# Side-chain requirements for an antibody against a bacterial toxin

The antibody covered a patch of a bacterial toxin where a short helix and its neighbouring loops met several strands. The heavy chain lay mainly over the helix and loops, which were rich in charged residues, and the light chain mainly over the more hydrophobic strands.

Target sequence: MSNQEKHGIDFEEAQKIWENPEAQIAYERSVEGEDRFSIVGYIKEKCFIAIFALRDISIRIISVRRCRTNEKRRFQDENNS

Starting antibody Fv: VH: QVQLQQSRAELARPGASVKMSCKASGYTFTDYSMQWVKQRPGQALEWIGYIMPYNGYSKNNQKFKDKATLTADKSSSTAYMQLSSLTSDDSAVYYCARGMHLKNYWGQGTTLTVSS VL: DIVLTQSPAILSVTPGDSVSLSCRASQSIGIVLHWYQQRSHESPRLLITYATALQSGIPSRFSGNGSGTDFTLNINSVETEDFGMYFCQQLNSLPFTFGGGTKLEIK

The two are predicted to dock like this:
Amino acid sequence: MSNQEKHGIDFEEAQKIWENPEAQIAYERSVEGEDRFSIVGYIKEKCFIAIFALRDISIRIISVRRCRTNEKRRFQDENNS
Amino acid sequence: QVQLQQSRAELARPGASVKMSCKASGYTFTDYSMQWVKQRPGQALEWIGYIMPYNGYSKNNQKFKDKATLTADKSSSTAYMQLSSLTSDDSAVYYCARGMHLKNYWGQGTTLTVSS
Amino acid sequence: DIVLTQSPAILSVTPGDSVSLSCRASQSIGIVLHWYQQRSHESPRLLITYATALQSGIPSRFSGNGSGTDFTLNINSVETEDFGMYFCQQLNSLPFTFGGGTKLEIK
């Protein structure tokens, strides 16, 4: 089952999360020496969270899905300050 | 190919208003935000704000709250910035840019000169 | 507002020198810092996103490091086309402030 079929977004469209000026980025953990980060942001009316890693030249999207309630609150709380 | 074409240089008197444009092509205008940046000659860049053309939502740097008004016209794929109550401090080059976190594409800039 | 302090304000070097440009944030911004180059009379050019990720088409002599409050842009063996202004920008918190810039000039 593709990410589009399971979560309603493919990885190419997921890059639009980074086009949300108020997207919230957090460090998550290191996996086998690779730092992993999350980004929470809206594409139009839908909230998504993606997990990504940094490379020398680009980012690598690991996963993307719709936000849960606590992740929507995280986005609102971080942008209300 | 993404292209942002900004309107021609402006000359204005103190107290007037001007409206600049930024016409986008090469991408779906409503899928991406547009930011605006000010640069006075020989000085640092200042972030003005952004607009989301999808729904017209915008947010300004508080410094520019009463100075700059950001709008977008979906039918022409054009973002606009209106500057009001102009003073000599508003003389600068103004850039529009698409993209924030991964890539960005910059317009060529619009020069505003405010003189009496 | 988060203040970004760039140092030095002016850096005079001879082509072939290796240099480091500093950007310090007034509070933690994680890794959400971008570096720009601006040559005279041109629009800014994005060099590095997220402190370390080099943009496509940017020469490998450019690199970035840092997290939290202290960030560095490195240029290994400066070339003549590298002279100009360099700005950092934080995108962690609104407003998305820029640093004051470092002018890289020929000695």
């Amino acid at each position: 089952m593709s990410n589009q079929e399971k979560h309603g977004i493919d990885f190419e469209e997921a890059q639009k999360i980074w086009e949300n000026p108020e997207a919230q980025i957090a460090y998550e953990r290191s996996v086998e020496g690779e730092d992993r980060f999350s980004i929470v942001g809206y594409i139009k009316e839908k909230c998504f969270i993606a997990i990504f890693a940094l490379r020398d030249i680009s980012i690598r999207i690991i996963s993307v899905r719709r936000c849960r309630t606590n992740e929507k609150r995280r986005f609102q709380d971080e942008n209300n300050s | 190919q993404v292209q942002l074409q900004q309107s021609r240089a402006e000359l204005a008197r103190p107290g007037a208003s001007v409206k600049m444009s930024c016409k986008a092509s090469g991408y779906t205008f409503t899928d991406y935000s547009m930011q605006w940046v000010k640069q006075r000659p020989g000085q640092a860049l200042e972030w003005i704000g952004y607009i989301m053309p999808y729904n017209g939502y915008s947010k300004n740097n508080q410094k520019f709250k009463d100075k700059a008004t950001l709008t977008a016209d979906k039918s022409s794929s054009t973002a606009y910035m209106q500057l009001s109550s102009l003073t000599s401090d508003d003389s600068a080059v103004y850039y529009c840019a698409r993209g924030m976190h991964l890539k960005n594409y910059w317009g060529q800039g619009t020069t505003l000169t405010v003189s009496s | 507002d988060i203040v970004l302090t760039q140092s030095p304000a002016i850096l005079s070097v001879t082509p072939g020198d290796s240099v480091s440009l500093s950007c310090r944030a007034s509070q933690s911004i994680g890794i959400v810092l971008h570096w720009y180059q601006q040559r005279s009379h041109e629009s800014p050019r994005l060099l590095i996103t997220y402190a370390t990720a080099l943009q496509s088409g940017i020469p490998s002599r450019f690199s970035g490091n840092g997290s939290g409050t202290d960030f560095t842009l490195n240029i290994n063996s400066v070339e003549t086309e590298d002279f100009g202004m360099y700005f950092c920008q934080q995108l962690n918190s609104l407003p998305f402030t820029f640093g004051g810039g470092t002018k890289l000039e020929i000695k």

All structures and binding outcomes came from computation, and none was measured. Numbering is sequential along each chain and follows no antibody convention.

## 1. Heavy-chain Y50->P and K59->R

Heavy-chain Y50 lay against target P21 and hydrogen-bonded to target E22, with which heavy-chain K59 formed a salt bridge. Introducing Y50->P and K59->R brought a decline in predicted binding. Arginine kept the bridge and reached the backbone of target N79, while proline touched only P21 and heavy-chain Y57 took up a bond to E22. Proline may have suited the local backbone poorly, but neither swap was tested alone.

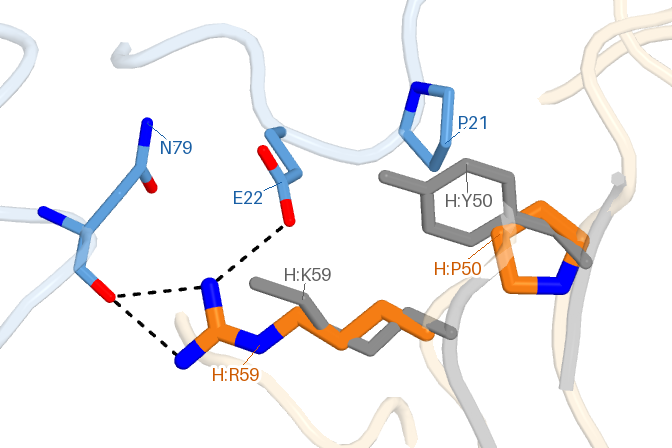
Heavy-chain Y50->P and K59->R near target P21, E22 and N79, with old side chains gray, new ones orange and target residues blue. In every panel, a dashed line is a polar contact in that particular model; the description keeps to bonds found in a majority of the models.

## 2. Heavy-chain Y50->R and Y54->K

This variant replaced heavy-chain Y50, beside target P21 and E22, and heavy-chain Y54, which leaned on target K44 and hydrogen-bonded to E45. Predicted affinity after the swaps was greatly reduced. The complex could not be modelled reliably, so repulsion between the new lysine and target K44 remained a conjecture.

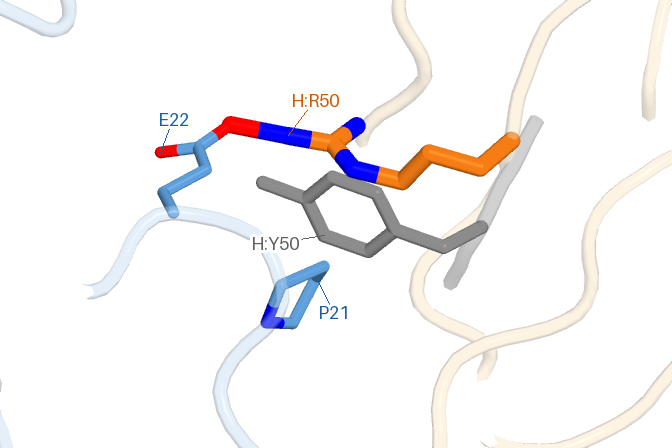
Heavy-chain Y50->R with target P21 and E22.

## 3. Heavy-chain Y50->R and L102->Y

Heavy-chain Y50->R was next paired with a swap of heavy-chain L102, which touched target Q15, W18 and I59. The variant was expected to bind less avidly than the starting design, still the best design so far. Arginine formed a salt bridge with target E22, but tyrosine retained only Q15, and neighbouring contacts with target P21 and E22 loosened. The new charge pair apparently could not repay the lost packing.

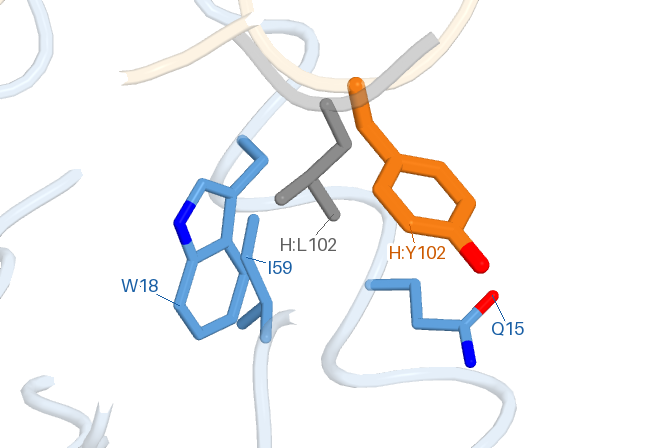
Heavy-chain L102->Y with target Q15, W18 and I59.

## 4. Heavy-chain Y50->N and M100->Y

Heavy-chain Y50 and M100 both rested on target P21, with Y50 also engaging target E22. Given these swaps, the antibody was predicted to bind about as before. Both new residues met P21, but asparagine did not engage E22. The original hydrogen bond therefore seemed dispensable, unless the new tyrosine compensated, and the starting design stayed.

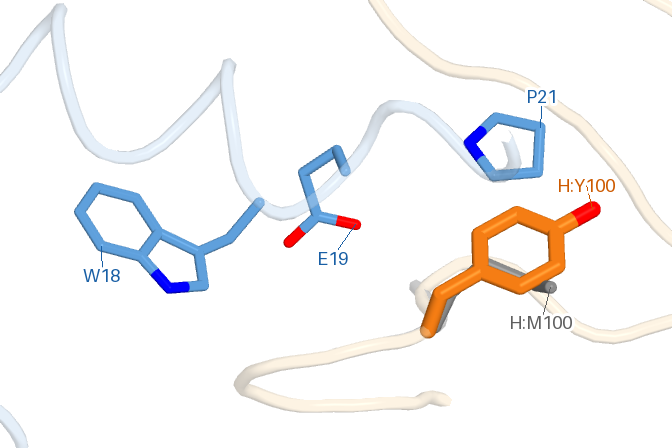
Heavy-chain M100->Y with target W18, E19 and P21.

## 5. Light-chain Y50->W and L94->F

Light-chain Y50 hydrogen-bonded to target W18 and nestled among target I25, L54 and I59, while light-chain L94 touched target E22. Computationally, the variant bound less favorably than the best design so far. Tryptophan additionally reached target F52 but lost the hydrogen bond, and phenylalanine stayed on E22 as heavy-chain K59 lost its packing there. Either loss could have outweighed the added aromatic surface.

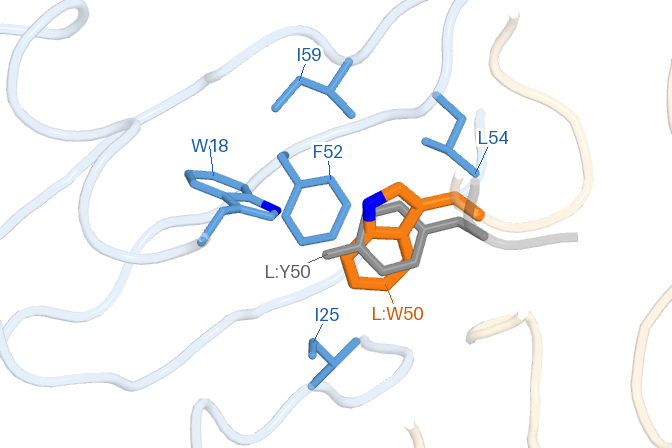
Light-chain Y50->W with target W18, I25, F52, L54 and I59.

## 6. Light-chain I31->R and Y50->H

Light-chain I31 covered target F37 and L54, near the bond between light-chain Y50 and target W18. Introducing arginine and histidine weakened modelled binding. Arginine gained a salt bridge to target D35 but left L54, and histidine lost target W18 and I25. This hydrophobic patch probably needed coverage more than a new charge pair.

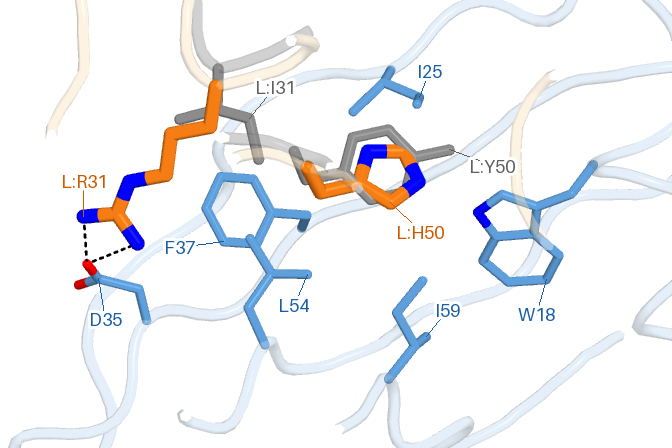
Light-chain I31->R and Y50->H with target W18, I25, D35, F37, L54 and I59.

## 7. Heavy-chain H101->R and light-chain V32->Y

Heavy-chain H101 lay against target W18, and light-chain V32 against target I25. Computed affinity after the swaps was reduced. Both contacts survived, and hydrogen bonds to the target backbone appeared, from arginine to P21 and A23 and from tyrosine to I25. These contacts did not explain the decline.

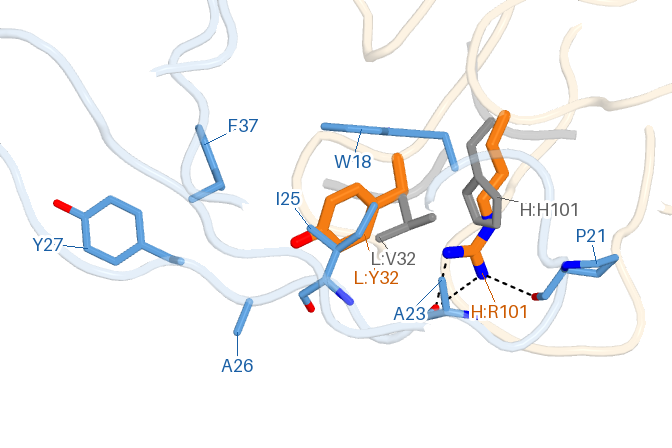
Heavy-chain H101->R and light-chain V32->Y with target W18, P21, A23 and I25.

## 8. Heavy-chain H101->R and light-chain V32->K

The same positions, facing target W18 and I25, now received arginine and lysine. This variant was expected to bind about as avidly as the best design so far, and was not kept. Lysine engaged I25 much as tyrosine had, arginine bonded to the backbone of target N20 and P21, and light-chain Y50 lost its bond to W18 as nearby contacts rearranged. With the arginine common to both variants, lysine appeared better tolerated than tyrosine at light-chain position 32, perhaps through its flexibility.

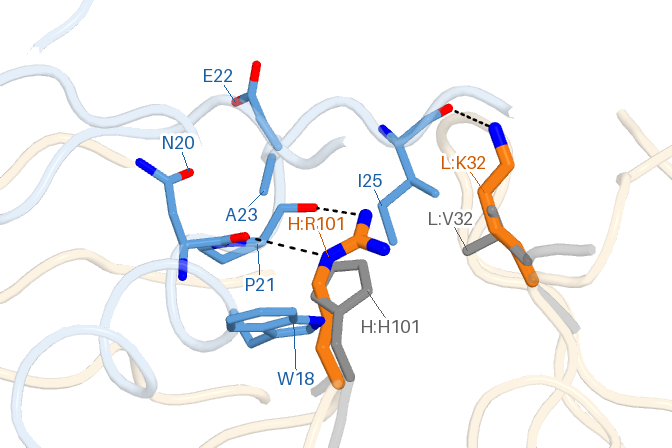
Heavy-chain H101->R and light-chain V32->K with target W18, N20, P21 and I25.

## 9. Heavy-chain G99->N and light-chain T52->I

Heavy-chain G99 only grazed target E19, as light-chain T52 did target L54 and D56. Given these swaps, the antibody was predicted to bind better, and both were carried forward. Asparagine lay against E19 and hydrogen-bonded to it, while isoleucine settled on target L54. Each plausibly filled underused space with matching chemistry, although their contributions could not be separated.

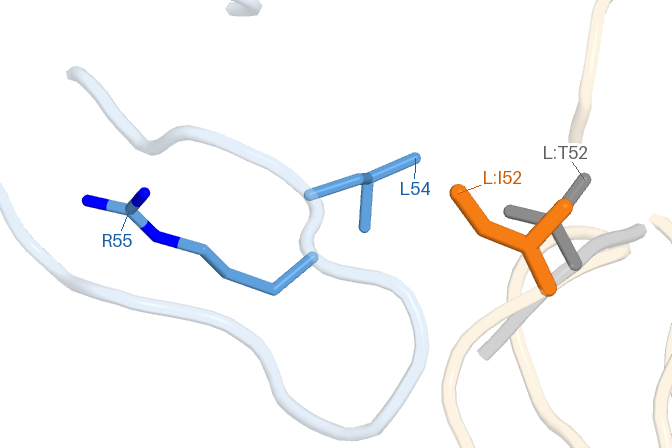
Light-chain T52->I with target L54 and R55.

## 10. Heavy-chain Q35->V and light-chain A53->N

Heavy-chain Q35 brushed target P21, and light-chain A53 rested on target S58. Computationally, the variant compared unfavorably with the best design so far. Valine made no lasting target contact, and asparagine exchanged packing for a hydrogen bond to the S58 backbone. The cost may have come from desolvating that amide or from losing a structural role of the glutamine.

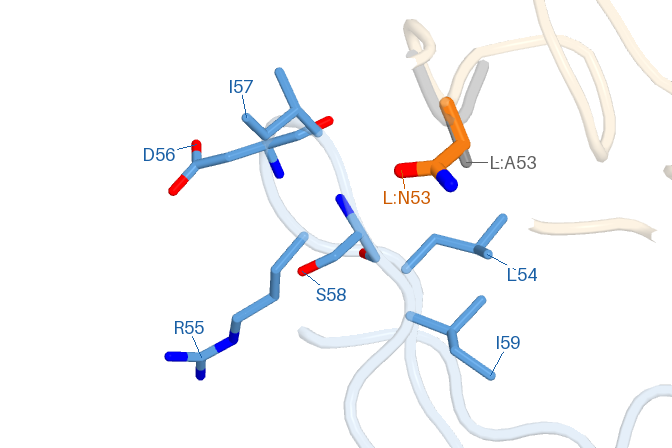
Light-chain A53->N with the target segment from L54 to I59, including S58.

## 11. Heavy-chain Y32->W and H101->I

Heavy-chain Y32 lay across target K16 and E19, and heavy-chain H101 adjoined target W18. Introducing tryptophan and isoleucine produced a decline in predicted binding. Tryptophan kept the same partners, and isoleucine added target Q15 and I59. The broader contact offered no evident reason for the loss.

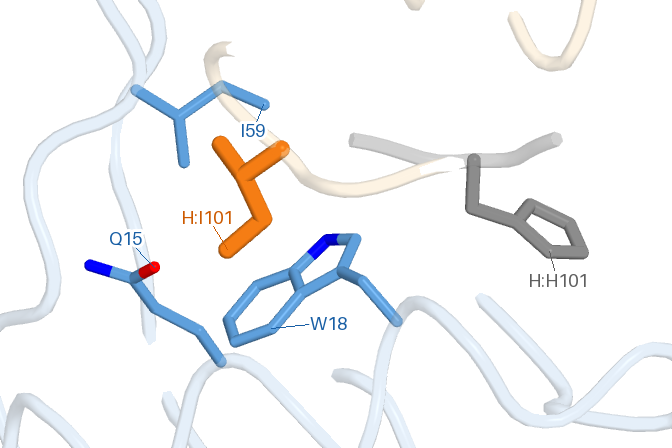
Heavy-chain H101->I with target Q15, W18 and I59, the old antibody superimposed on the new pose.

## 12. Light-chain V32->I and L54->N

Light-chain V32 touched target I25, and light-chain L54 touched target I57. Predicted affinity after the swaps was essentially unchanged, and neither was retained. Both contacts persisted, and the asparagine backbone bonded to that of target D56. The first swap was conservative, and the second position probably depended little on its side chain.

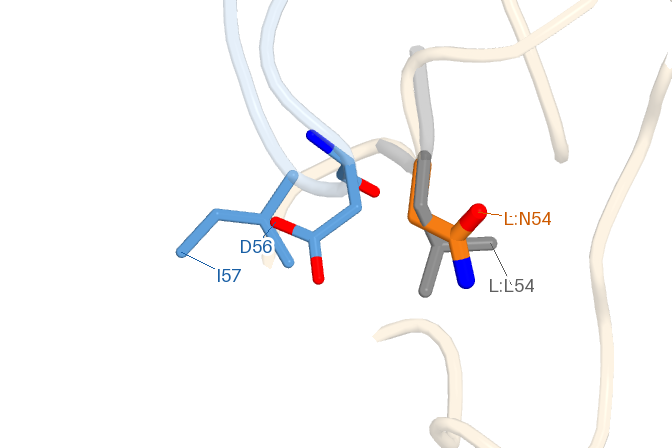
Light-chain L54->N with target D56 and I57.

## 13. Light-chain G30->I and L91->Q

Neither light-chain G30 nor light-chain L91 had a persistent partner on the target. The variant was expected to bind more avidly than the best design so far, and both swaps were carried forward. Isoleucine reached target F37, glutamine still made no stable contact, and heavy-chain M52 came against target N20. Extra hydrophobic coverage was the simplest explanation, though glutamine may have helped indirectly.

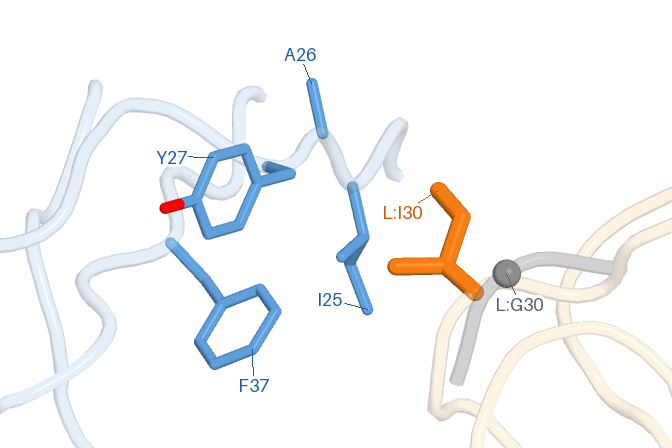
Light-chain G30->I with target I25, A26, Y27 and F37.

## 14. Heavy-chain D31->F and M100->P

Heavy-chain D31 formed salt bridges with target K16 and K44, whereas heavy-chain M100 now had no regular target contact. Given these swaps, the antibody was predicted to bind far worse. Phenylalanine still touched K16 but could not pair with either charge, and proline remained unengaged. The lost bridges were a likely cause, although proline could also have distorted CDR-H3.

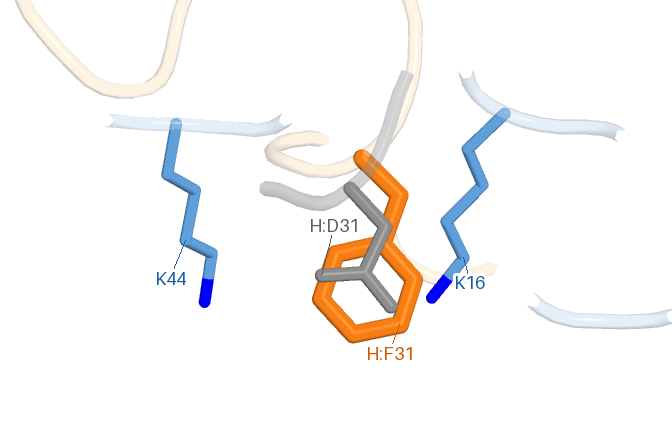
Heavy-chain D31->F with target K16 and K44.

## 15. Heavy-chain H101->F and light-chain L54->R

Heavy-chain H101 met target W18, and light-chain L54 held target I57 through packing and a backbone hydrogen bond. Computationally, the variant bound comparably to the best design so far, which stayed in place. Phenylalanine added target Q15 and I59, while arginine kept touching I57 with its backbone bond shifted to target D56. Losses elsewhere, including the bond from light-chain Y50 to W18, may have offset the gains.

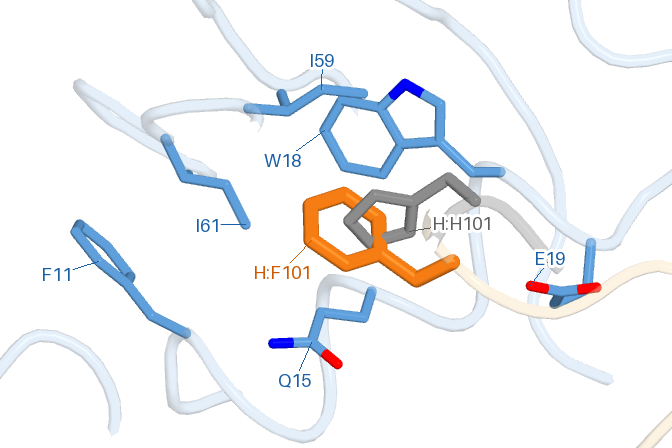
Heavy-chain H101->F with target Q15, W18, I59 and their neighbours.

## 16. Heavy-chain L102->T and light-chain I31->W

Heavy-chain L102 now rested on target Q15, and light-chain I31 on target F37 and L54. Introducing threonine and tryptophan caused a steep fall in modelled binding. Threonine scarcely reached Q15, while tryptophan spread onto target I25 and F52, and light-chain I30 lost F37. Crowding by the large ring, a gap left by the smaller threonine, or both could have been responsible.

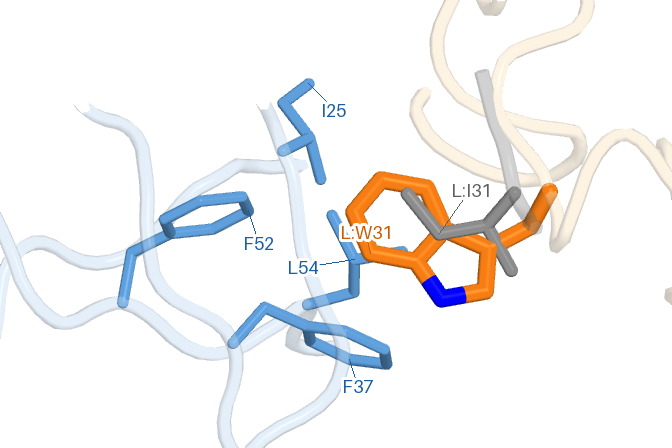
Light-chain I31->W with target I25, F37, F52 and L54.

## 17. Heavy-chain N55->D and light-chain F96->V

Heavy-chain N55 had no stable target partner, while light-chain F96 touched target P21. Computed affinity after the swaps was about the same, and they were not kept. Neither new residue engaged the target, and heavy-chain M52 left target N20, suggesting that the lost contacts contributed little.

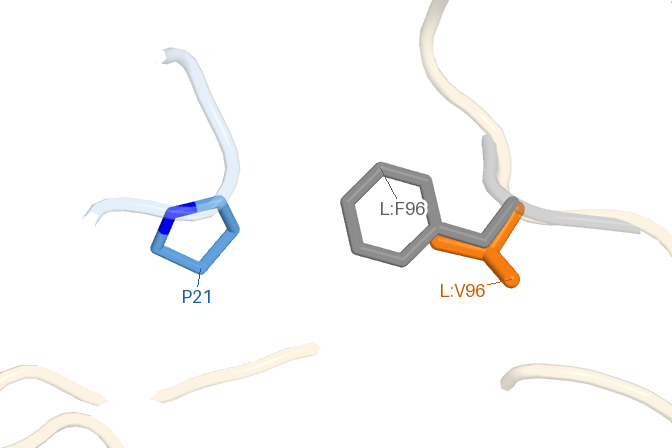
Light-chain F96->V with target P21.

## 18. Heavy-chain Y57->F and light-chain L94->M

Heavy-chain Y57 hydrogen-bonded to target E22, which light-chain L94 also touched. The variant was expected to bind much as the best design so far did, and did not replace it. Phenylalanine, lacking the hydroxyl, only skimmed E22, while methionine met both E22 and target P21. Either the bond was minor or the added packing balanced its loss.

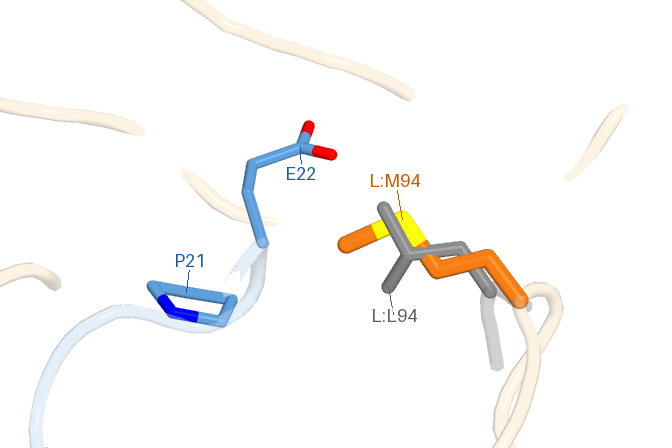
Light-chain L94->M with target P21 and E22.

## The best design and the target's preferences

Variant 13 was the best overall, carrying heavy-chain G99->N and light-chain G30->I, T52->I and L91->Q. It was predicted to bind far better than the starting design, with moderate confidence in its modelled interface.

Final sequence: VH: QVQLQQSRAELARPGASVKMSCKASGYTFTDYSMQWVKQRPGQALEWIGYIMPYNGYSKNNQKFKDKATLTADKSSSTAYMQLSSLTSDDSAVYYCARNMHLKNYWGQGTTLTVSS VL: DIVLTQSPAILSVTPGDSVSLSCRASQSIIIVLHWYQQRSHESPRLLITYAIALQSGIPSRFSGNGSGTDFTLNINSVETEDFGMYFCQQQNSLPFTFGGGTKLEIK

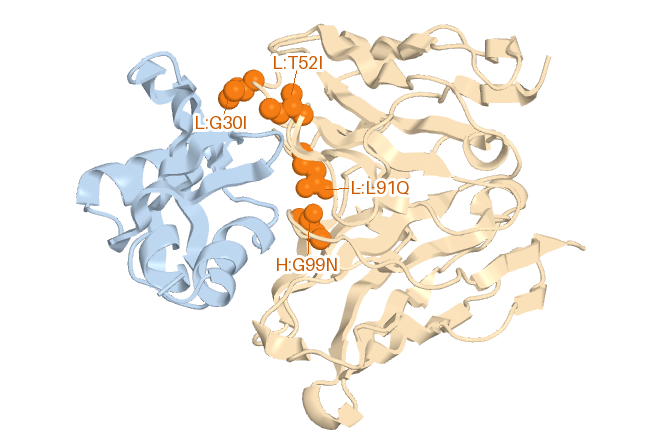
The final complex, with the target pale blue, the antibody pale orange and the changed side chains as orange spheres.

On the helix and loops, the predictions favored keeping acidic heavy-chain D31 between target K16 and K44, heavy-chain Y54 beside target K44 and E45, and basic heavy-chain K59 at target E22. Heavy-chain L102 was also best left aliphatic, since variants carrying tyrosine or threonine there lost ground. On the strands, they favored light-chain Y50 beside target W18, and medium-sized hydrophobic residues at light-chain positions 30, 31 and 52 over target F37 and L54.

Both predicted gains came from positions that had made little or no contact, and each included replacing a glycine, although the bond from heavy-chain N99 to target E19 did not persist in the final model. Light-chain position 54 accepted varied side chains. Because swaps came in pairs, these assignments remained inferences. The predictions argued against variants that removed the heavy-chain D31 charge, put proline in the binding loops, placed tryptophan at already occupied sites, or traded hydrophobic coverage for a new salt bridge.